# Mutating an antibody against holo-[acyl-carrier-protein] synthase

The binder covers a mixed surface on holo-[acyl-carrier-protein] synthase from a Deltaproteobacteria bacterium: a hydrophobic patch formed by helices and edged with basic side chains, an acidic spot where a strand meets a helix, and a neighbouring loop. The binder is an antibody Fv, made of heavy and light variable domains.

Target sequence: MILGIGVDLVEVARLGRALDRFGEKLLSRLFHGSEAAHCGNRRDRAECLAGIFAAKEAFLKALGTGLAQGVKWLDMEVIWNKDNSPHLRVGGRAREIMTGLGAGDSLVSISHDGGFALAMVLLQSRQERGPAHGKSPEARSPGLFTTGG

Starting design: VH: DVQLQESGPSLVKPSQTLSLTCSVTGDPIAGRLWSWIRKFPGNRLEYMGFVDFLGRTNYNPSLKSRISITRDTSKNQYYLDLNSVTTEDTATYYCANLEDDYWGQGTLVTVSA VL: DIVLTQSPATLSVTPGNSVSLSCRASQSIERILHWYQQKSHESPRLLIKYTTTLESGIPSRFSGSGSGTDFTLSINSVETEDFGMYFCQQHYNYPLTFGGGTKLEIK

This is the structural model for those sequences.
């Protein structure tokens, strides 16, 4: 069951100028060290970070709270699977709200084109497991689709 | 130390636009939500809205057709424009960051003919 | 919008006595309720966030309790510096809202 959906579009240049102007103070407020490290010093660093930021904004829209209810930027962390698809790890207050809604893992997709980053987040109801008497399906994984970056 | 200061006219005529500036010193406006709050005669507080570091906004629905909150990151300032004011908009206006409890001193704006 | 109703509107107290101020929300806001103090000619000052967490520099005679819809700010042994307005504020949903305030004054 779909509990929430969110989409966000971020202009890469605008985020890039903010990051250049405000440096480490802004970076550390919005992103985990792992996220900053993933984007590194790549030529497309601002594009990479804009995708992550869009994913967090999309998650806040899917959750329905924005930054209300004690939700913080660092409650959200984009983790990259072995196939480079994104996965959203949620902690702190944001995780408490997800659990209260009956949500399982969130699903996230990130795409880049034309100087913009786009992300979509789906919140699905937690999948109930059957008894362990026979073959059981595996739990769904994060990151249903990735359009590249 | 972070400091906020409101500036702008203290008297505005009905139907005009009320325009205020919040100047922030000691910390950039980046990465925070920068709000306007007003206090009416009789001590009622109203949250008006915020602007973020990208210029994205969230407005109180009661004001949505009349309010604009913007910022200029190069000047470390953000702004309130309230259109089509009436005498009911007479209030003390505060700029604030509620997350870290930073408030300006407040500026009284009177709307009268 | 979430309406916060504060009572009483005015509370007269002799310094040294203890008081409790009430804030009631029109719907559950869990524990996402903050308390502010505002003295004459000053800006609001955060006292307590998330119902119970005392802000740095706030005297321990202040405390908060409650959850859901009913919240209380308590001041043990009121001092002369405590007189002024007290507002509750919810950060559960936008738009953020404030209570109507309780004026704490000398008896």
């Amino acid at each position: 069951m779909i509990l929430g959906i969110g989409v966000d579009l971020v202009e890469v240049a605008r985020l890039g100028r903010a990051l250049d102007r405000f440096g480490e103070k802004l970076l550390s407020r919005l992103f985990h060290g792992s996220e900053a490290a993933h984007c590194g010093n790549r030529r497309d660093r601002a594009e990479c970070l804009a995708g992550i930021f869009a994913a967090k904004e999309a998650f806040l829209k899917a959750l329905g709270t924005g930054l209300a209810q004690g939700v913080k930027w660092l409650d959200m962390e984009v983790i990259w699977n072995k196939d480079n698809s994104p996965h959203l790890r949620v902690g702190g207050r944001a995780r408490e709200i997800m659990t209260g809604l009956g949500a399982g893992d969130s699903l996230v997709s990130i795409s880049h084109d034309g100087g913009f980053a786009l992300a979509m987040v789906l919140l699905q109801s937690r999948q109930e497991r059957g008894p362990a008497h026979g073959k059981s399906p595996e739990a769904r994984s994060p990151g249903l689709f990735t359009t590249g970056g | 130390d972070v400091q906020l200061q409101e500036s702008g006219p203290s008297l505005v005529k009905p139907s005009q636009t009320l325009s205020l500036t919040c100047s922030v010193t000691g910390d950039p406006i980046a990465g925070r939500l920068w709000s306007w709050i007003r206090k009416f005669p009789g001590n009622r507080l109203e949250y008006m809205g915020f602007v973020d570091f990208l210029g994205r906004t969230n407005y109180n629905p009661s004001l949505k057709s009349r309010i604009s909150i913007t910022r200029d990151t190069s000047k470390n300032q953000y702004y309130l424009d309230l259109n089509s004011v009436t005498t009911e908009d007479t209030a003390t206006y505060y700029c604030a960051n509620l997350e870290d409890d930073y408030w300006g001193q407040g500026t009284l704006v009177t709307v009268s003919a | 919008d979430i309406v916060l109703t504060q009572s009483p509107a005015t509370l007269s107290v002799t310094p040294g006595n203890s008081v409790s101020l009430s804030c009631r929300a029109s719907q559950s806001i869990e524990r996402i309720l903050h308390w502010y103090q505002q003295k004459s000619h000053e800006s609001p000052r955060l006292l307590i966030k998330y119902t119970t967490t005392l802000e740095s520099g706030i005297p321990s005679r202040f405390s908060g309790s409650g959850s859901g819809t009913d919240f209380t700010l308590s001041i043990n042994s009121v001092e002369t510096e405590d007189f002024g307005m007290y507002f509750c504020q919810q950060h559960y949903n936008y738009p953020l809202t404030f209570g109507g305030g309780t004026k704490l004054e000398i008896k």

All structures and binding outcomes described here come from computational prediction, not from measurement. The prefixes H: and L: mark the binder's heavy and light chains, and residues without a prefix belong to the target. Numbering runs sequentially along each chain rather than following an antibody scheme.

At the outset, the heavy chain's CDR-H1 lies against Phe22, Lys25 and Arg29, while CDR-H2 covers the hydrophobic patch and reaches Asp8 and Glu57. The light chain meets the loop around Gln69, as well as Arg93. Each candidate is made from the best design so far and compared with it.

## The light-chain edge and its heavy-chain neighbours

L:E30R is predicted to bind more weakly. In CDR-L1, L:Glu30 forms a salt bridge with Arg93, whereas the arginine only grazes Ile97 and Gly100. L:Tyr50 gains packing against Arg93, but this apparently does not make up for reversing a complementary charge.

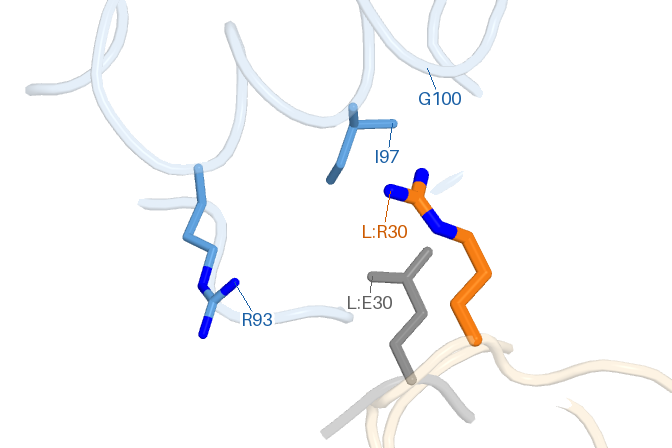
L:E30R is shown with target Arg93, Ile97 and Gly100; in the close-ups, the old side chain is gray, the new one orange and the target's residues blue. Only one of the repeated predictions is pictured each time, with dashes for its possible hydrogen bonds; a bond that most other predictions lack is treated as absent in the text.

The pair H:L54Y + L:Y92S is predicted to be severely damaging. H:Leu54 in CDR-H2 packs against Arg14, Leu15 and Phe53, and its backbone hydrogen-bonds to Arg14. L:Tyr92 in CDR-L3 rests on Gln69 and bonds to it through the backbone. The candidate cannot be placed reliably on the target, so crowding by the new tyrosine and loss of the light-chain ring both remain possible causes.

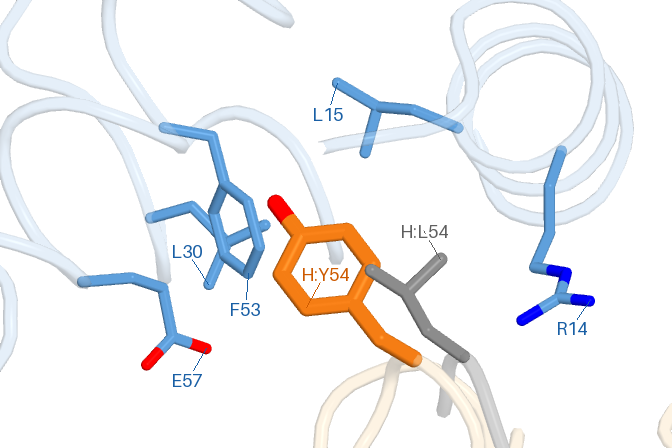
H:L54Y, with the variant laid onto the earlier design's pose, is shown near target Arg14, Leu15 and Phe53.

With L:N93I + L:Y94W, the design ranks far lower. These CDR-L3 mutations remove the amide that hydrogen-bonds to Gln69 and enlarge the ring that sits on Ala68. The added hydrophobic bulk may suit this loop poorly, although no dependable pose emerges to test that idea.

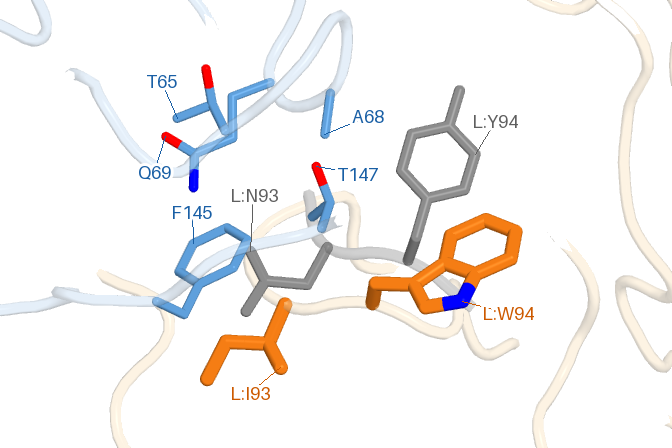
L:Y94W and L:N93I are shown near target Thr65, Ala68 and Gln69.

## CDR-H1 and CDR-H2 on the helices and strand

H:L33D + H:R56H is predicted to destabilize the complex greatly. Beforehand, H:Leu33 packs on Leu67, and H:Arg56 forms salt bridges with Asp8 and Glu57 and a hydrogen bond to the Leu9 backbone. The new pose is too uncertain to interpret. Chemically, aspartate is a poor partner for leucine, and histidine is shorter than arginine and mostly neutral, so either mutation could contribute.

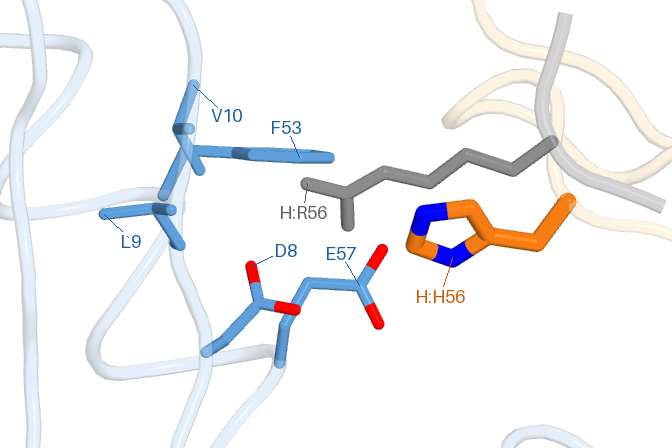
H:R56H, with the variant laid onto the earlier design's pose, is shown near target Asp8, Leu9 and Glu57.

The more conservative H:R32K + H:R56K is also predicted to bind worse. H:Lys32, like the arginine it replaces, packs against Arg29 and holds a positive charge close to it. H:Lys56 keeps the salt bridges but loses the bond to the Leu9 backbone, and H:Leu54 loses contact with Leu15. This suggests that arginine's broad, hydrogen-bonding guanidinium group offers more at position 56 than charge alone, though the mutations are not separated.

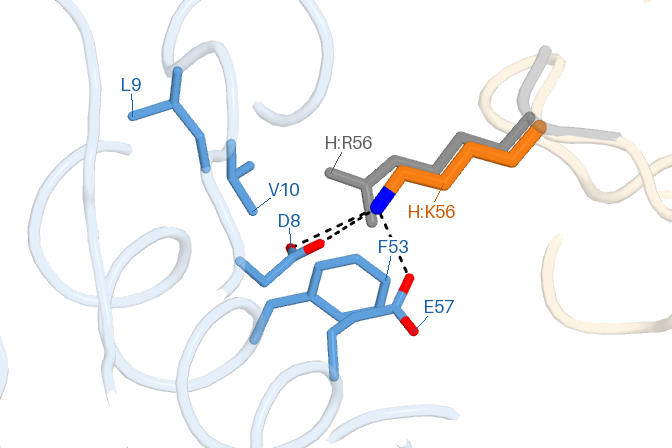
H:R56K is shown with target Asp8, Leu9 and Glu57.

H:L54F + L:Y94F ranks lower. H:Phe54 retains the leucine's contacts and also reaches Val10, while L:Phe94 no longer rests steadily on Ala68. A wider contact area at H:54 does not yield a better candidate here, and it is unclear which mutation carries the cost. The starting design remains the best so far.

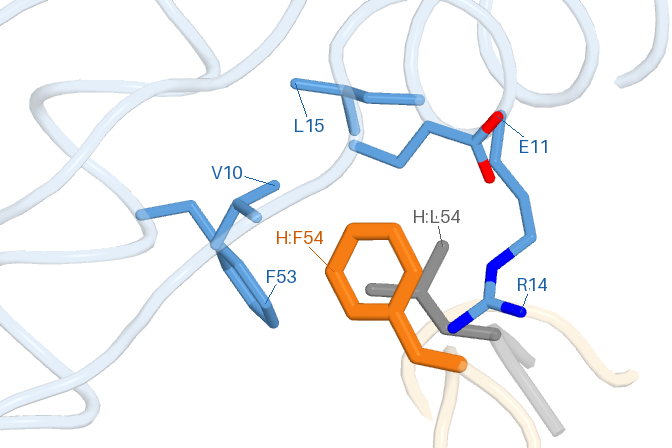
H:L54F is shown with target Val10, Arg14, Leu15 and Phe53.

In CDR-H1, H:I29M + H:R32I is predicted to stabilize the complex. H:Ile29 has no lasting target contact, and the methionine only brushes Phe22. At position 32, an arginine next to Arg29 gives way to an isoleucine that packs on Leu30 and Trp73.

Exchanging charge repulsion for hydrophobic packing is a plausible explanation, and fits the lack of benefit from lysine, but neither mutation is tested alone. Elsewhere, H:Asp52 is no longer close to the like-charged Glu57, while the H:Ala30 backbone bond to Arg29 and the H:Arg56 bridge to Asp8 are lost. Both mutations are carried forward.

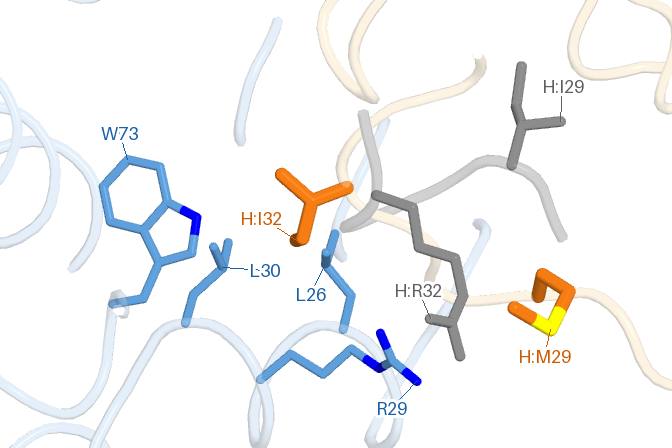
H:R32I and H:I29M are shown with target Leu26, Arg29, Leu30 and Trp73.

H:F53Y + L:Y50H is predicted to bind much more weakly. H:Phe53 sits among the target's Leu15, Ala18, Leu26, Leu30 and Phe53. Tyrosine keeps most of this packing but loses Leu15, and brings a hydroxyl into nonpolar surroundings. In CDR-L2, L:Tyr50 packs on Gly70 and now hydrogen-bonds to Lys72, both of which the shorter histidine hardly reaches. Either change could account for the decline.

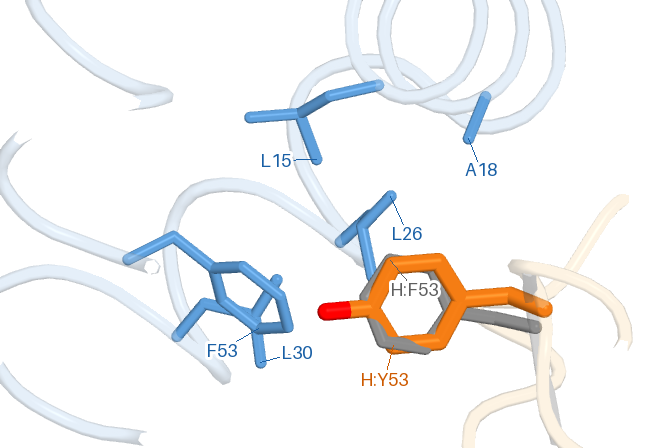
H:F53Y is shown with target Leu15, Ala18, Leu26, Leu30 and Phe53.

On its own, H:F53D is predicted to be damaging. The aspartate gives up all of the ring's hydrophobic partners and packs only against Phe22. The H:Ala30 bond to Arg29 and the H:Arg56 bridge to Asp8 return, as does the proximity of H:Asp52 to Glu57. The recovered polar contacts appear to be no substitute for a ring that fills the patch.

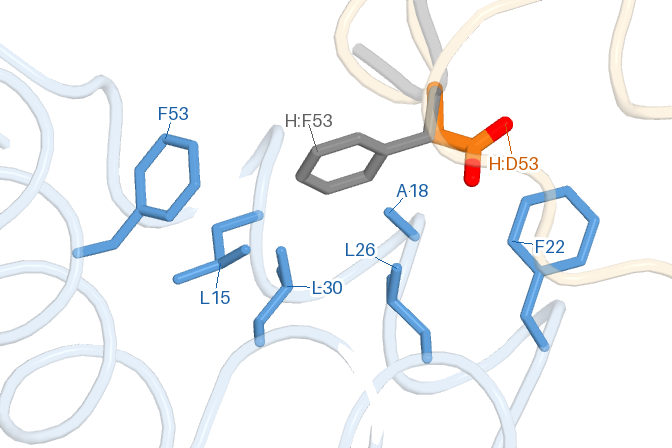
H:F53D is shown with target Leu15, Ala18, Phe22, Leu26, Leu30 and Phe53.

## The CDR3 loops and the surrounding contacts

L:N93R + L:Y94E is predicted to be advantageous. By this stage L:Asn93 has only a marginal contact with Ala68 and Gln69, and L:Tyr94 packs on Ala68. Neither new side chain contacts the target consistently, so local contacts do not explain the gain.

In the heavy chain, H:Ala30 gains packing on Phe22 and H:Arg56 regains Asp8, although H:Asp52 again approaches Glu57. The effect may therefore be indirect. Both mutations join the best design so far.

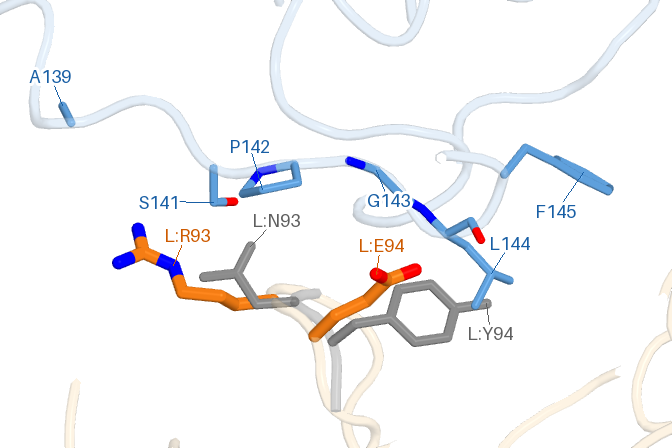
L:Y94E and L:N93R, with the old binder laid onto the new pose, are shown near target Ser141, Pro142, Leu144 and Phe145.

H:F50Y + H:E99I is predicted to bind worse. Position 50 in CDR-H2 makes no steady target contact with either ring, and position 99 in CDR-H3 only skims Arg29 before and after. The binder shifts, however: H:Ala30 leaves Phe22 and Lys25, and H:Ile32 leaves Leu30. Removing a negative charge near Arg29 may contribute, but the direct contacts give little explanation.

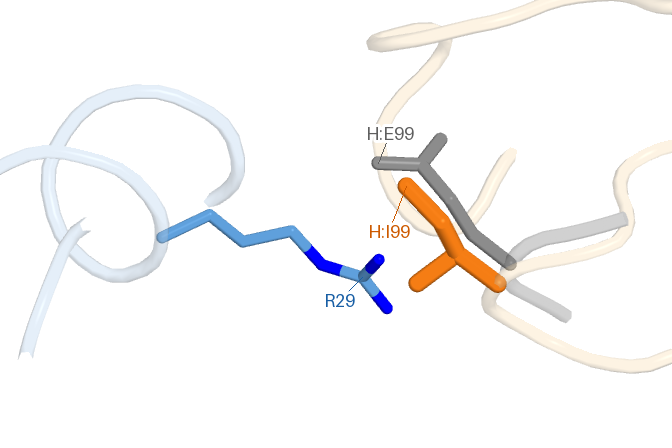
H:E99I is shown with target Arg29.

H:R56L + H:D100Y ranks much lower. Leucine gives up the arginine's interactions with Asp8, Glu57 and Leu9, and just grazes Arg14. In CDR-H3, the salt bridge from H:Asp100 to Arg29 is replaced by a tyrosine's hydrogen bond and packing. The pose moves, with H:Ile32 trading Leu30 for Arg29 and H:Ala30 losing Phe22 and Lys25. Removing complementary charges at both sites is the likely cause, though their shares are unknown.

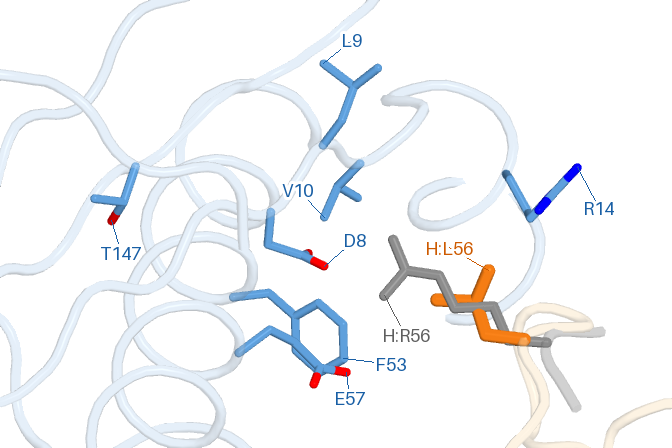
H:R56L is shown with target Asp8, Leu9, Arg14 and Glu57.

## CDR-H2 and the light-chain contact with Gln69

H:D52N is predicted to be tolerated, with essentially no change in rank. The neutral amide removes a negative charge near Glu57 and makes no steady contact of its own. That apparent repulsion seems to cost little, and the aspartate is retained.

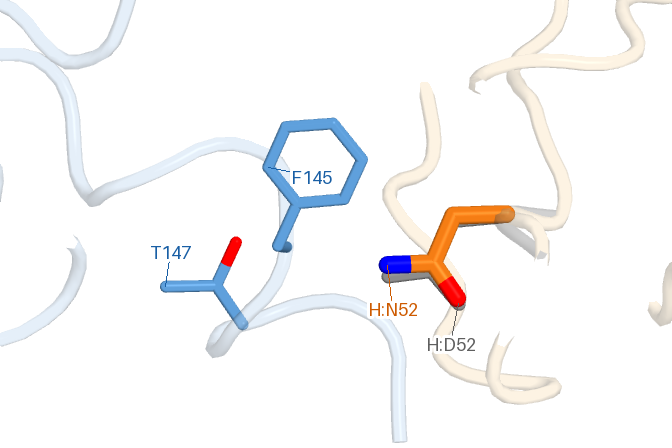
H:D52N is shown near target Phe145 and Thr147.

Applied to the present best design, H:F53D is predicted to destabilize the complex severely. Once more, packing across the hydrophobic patch shrinks to a contact with Phe22. The same direction of effect in two backgrounds supports a need for a large nonpolar side chain here.

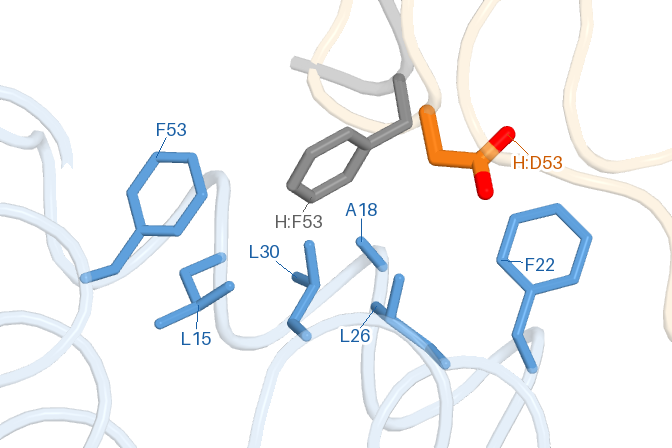
H:F53D is shown in this background with target Leu15, Phe22, Leu26, Leu30 and Phe53.

For L:Y92K, the prediction is much weaker binding. Lysine still packs against Gln69, as the tyrosine does, and adds a hydrogen bond to it, but it also places a positive charge near Arg93. Repulsion and loss of the aromatic ring probably outweigh the new bond. The earlier candidate with serine here also lacks the ring, though it carries a second mutation.

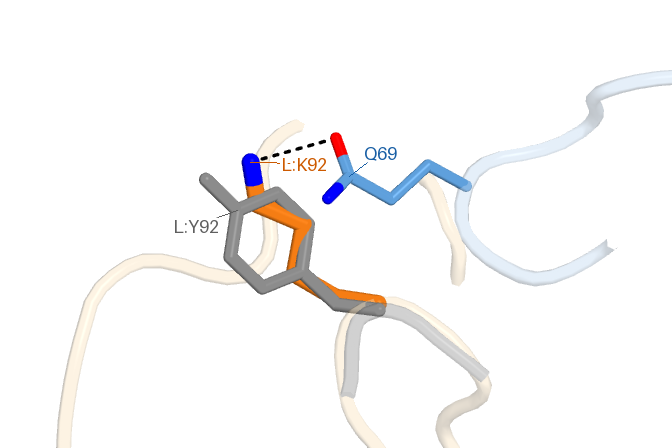
L:Y92K is shown with target Gln69.

## CDR-H1 and the edge of CDR-L3

H:L33Y + L:R93S is predicted to be neutral. H:Leu33 no longer holds a steady target contact, and the longer tyrosine reaches Leu67. Neither arginine nor serine at L:93 engages the target steadily. Unless the mutations offset each other, the restored packing adds little and the arginine is dispensable. Neither is adopted.

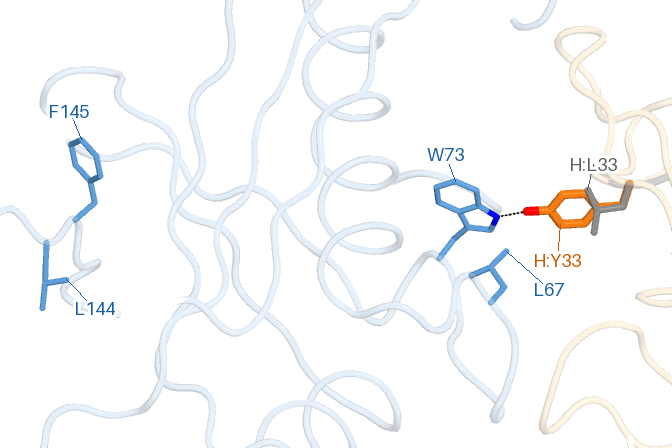
H:L33Y is shown with target Leu67, Trp73, Leu144 and Phe145.

H:W34I is predicted to bind more tightly and is retained. Neither tryptophan nor isoleucine makes a steady target contact at this CDR-H1 position, yet the pose shifts. H:Met29 gains packing on Leu26 and Arg29, and H:Ile32 gains Phe22 while losing Leu30. H:Ala30 loses Phe22 and Lys25. The smaller side chain probably acts indirectly, letting the loop settle differently against the helices.

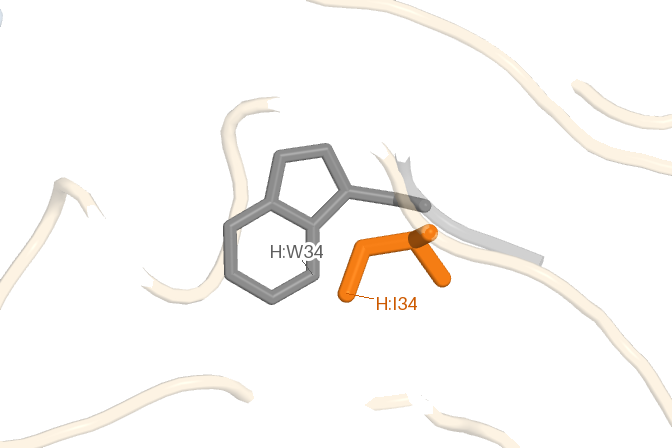
H:W34I is shown, with no target residue close enough to be drawn.

## The resulting design

The best design overall carries H:I29M + H:R32I + H:W34I + L:N93R + L:Y94E. It is predicted to bind far better than the starting design, and its interface is modelled with confidence.

Final design: VH: DVQLQESGPSLVKPSQTLSLTCSVTGDPMAGILISWIRKFPGNRLEYMGFVDFLGRTNYNPSLKSRISITRDTSKNQYYLDLNSVTTEDTATYYCANLEDDYWGQGTLVTVSA VL: DIVLTQSPATLSVTPGNSVSLSCRASQSIERILHWYQQKSHESPRLLIKYTTTLESGIPSRFSGSGSGTDFTLSINSVETEDFGMYFCQQHYREPLTFGGGTKLEIK

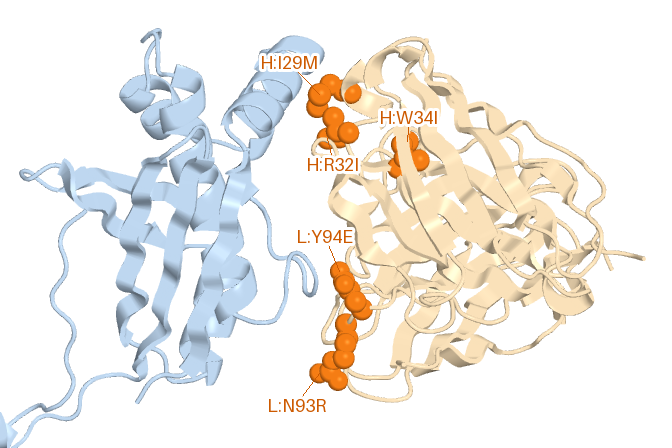
The whole final complex is shown with the target in pale blue, the binder in pale orange and the side chains that differ from the start as orange spheres.

## What the target favors

The predictions favor nonpolar side chains over the helical patch. The clearest case is phenylalanine at H:53, which in the final design packs on the target's Leu26, Leu30 and Phe53. Beside it, H:Leu54 covers Arg14, Leu15 and Phe53, and neither candidate with a ring there improves on it. H:Met29 and H:Ile32 pack around Phe22 and Arg29, apparently helped by the smaller residue at H:34.

Around the patch, the predictions favor complementary charges. H:Arg56 pairs with Asp8 and Glu57 and bonds to the Leu9 backbone; every candidate replacing it ranks lower, although each has a second mutation. Acidic side chains meet the basic rim: H:Asp27 at Lys25, H:Glu99 and H:Asp100 at Arg29, and L:Glu30 at Arg93. On the target loop, tyrosines at L:50 and L:92 are worth keeping, along with the backbone hydrogen bond from L:His91 to Gln69. L:93 and L:94 need not contact the target, but the bulky hydrophobic pair tried there fares poorly.

The changes to avoid are a charge in place of the H:53 ring, positive charges near Arg93 or, less certainly, Arg29, and the removal of established salt bridges. An extra hydrogen bond or packing contact does not by itself improve predicted binding.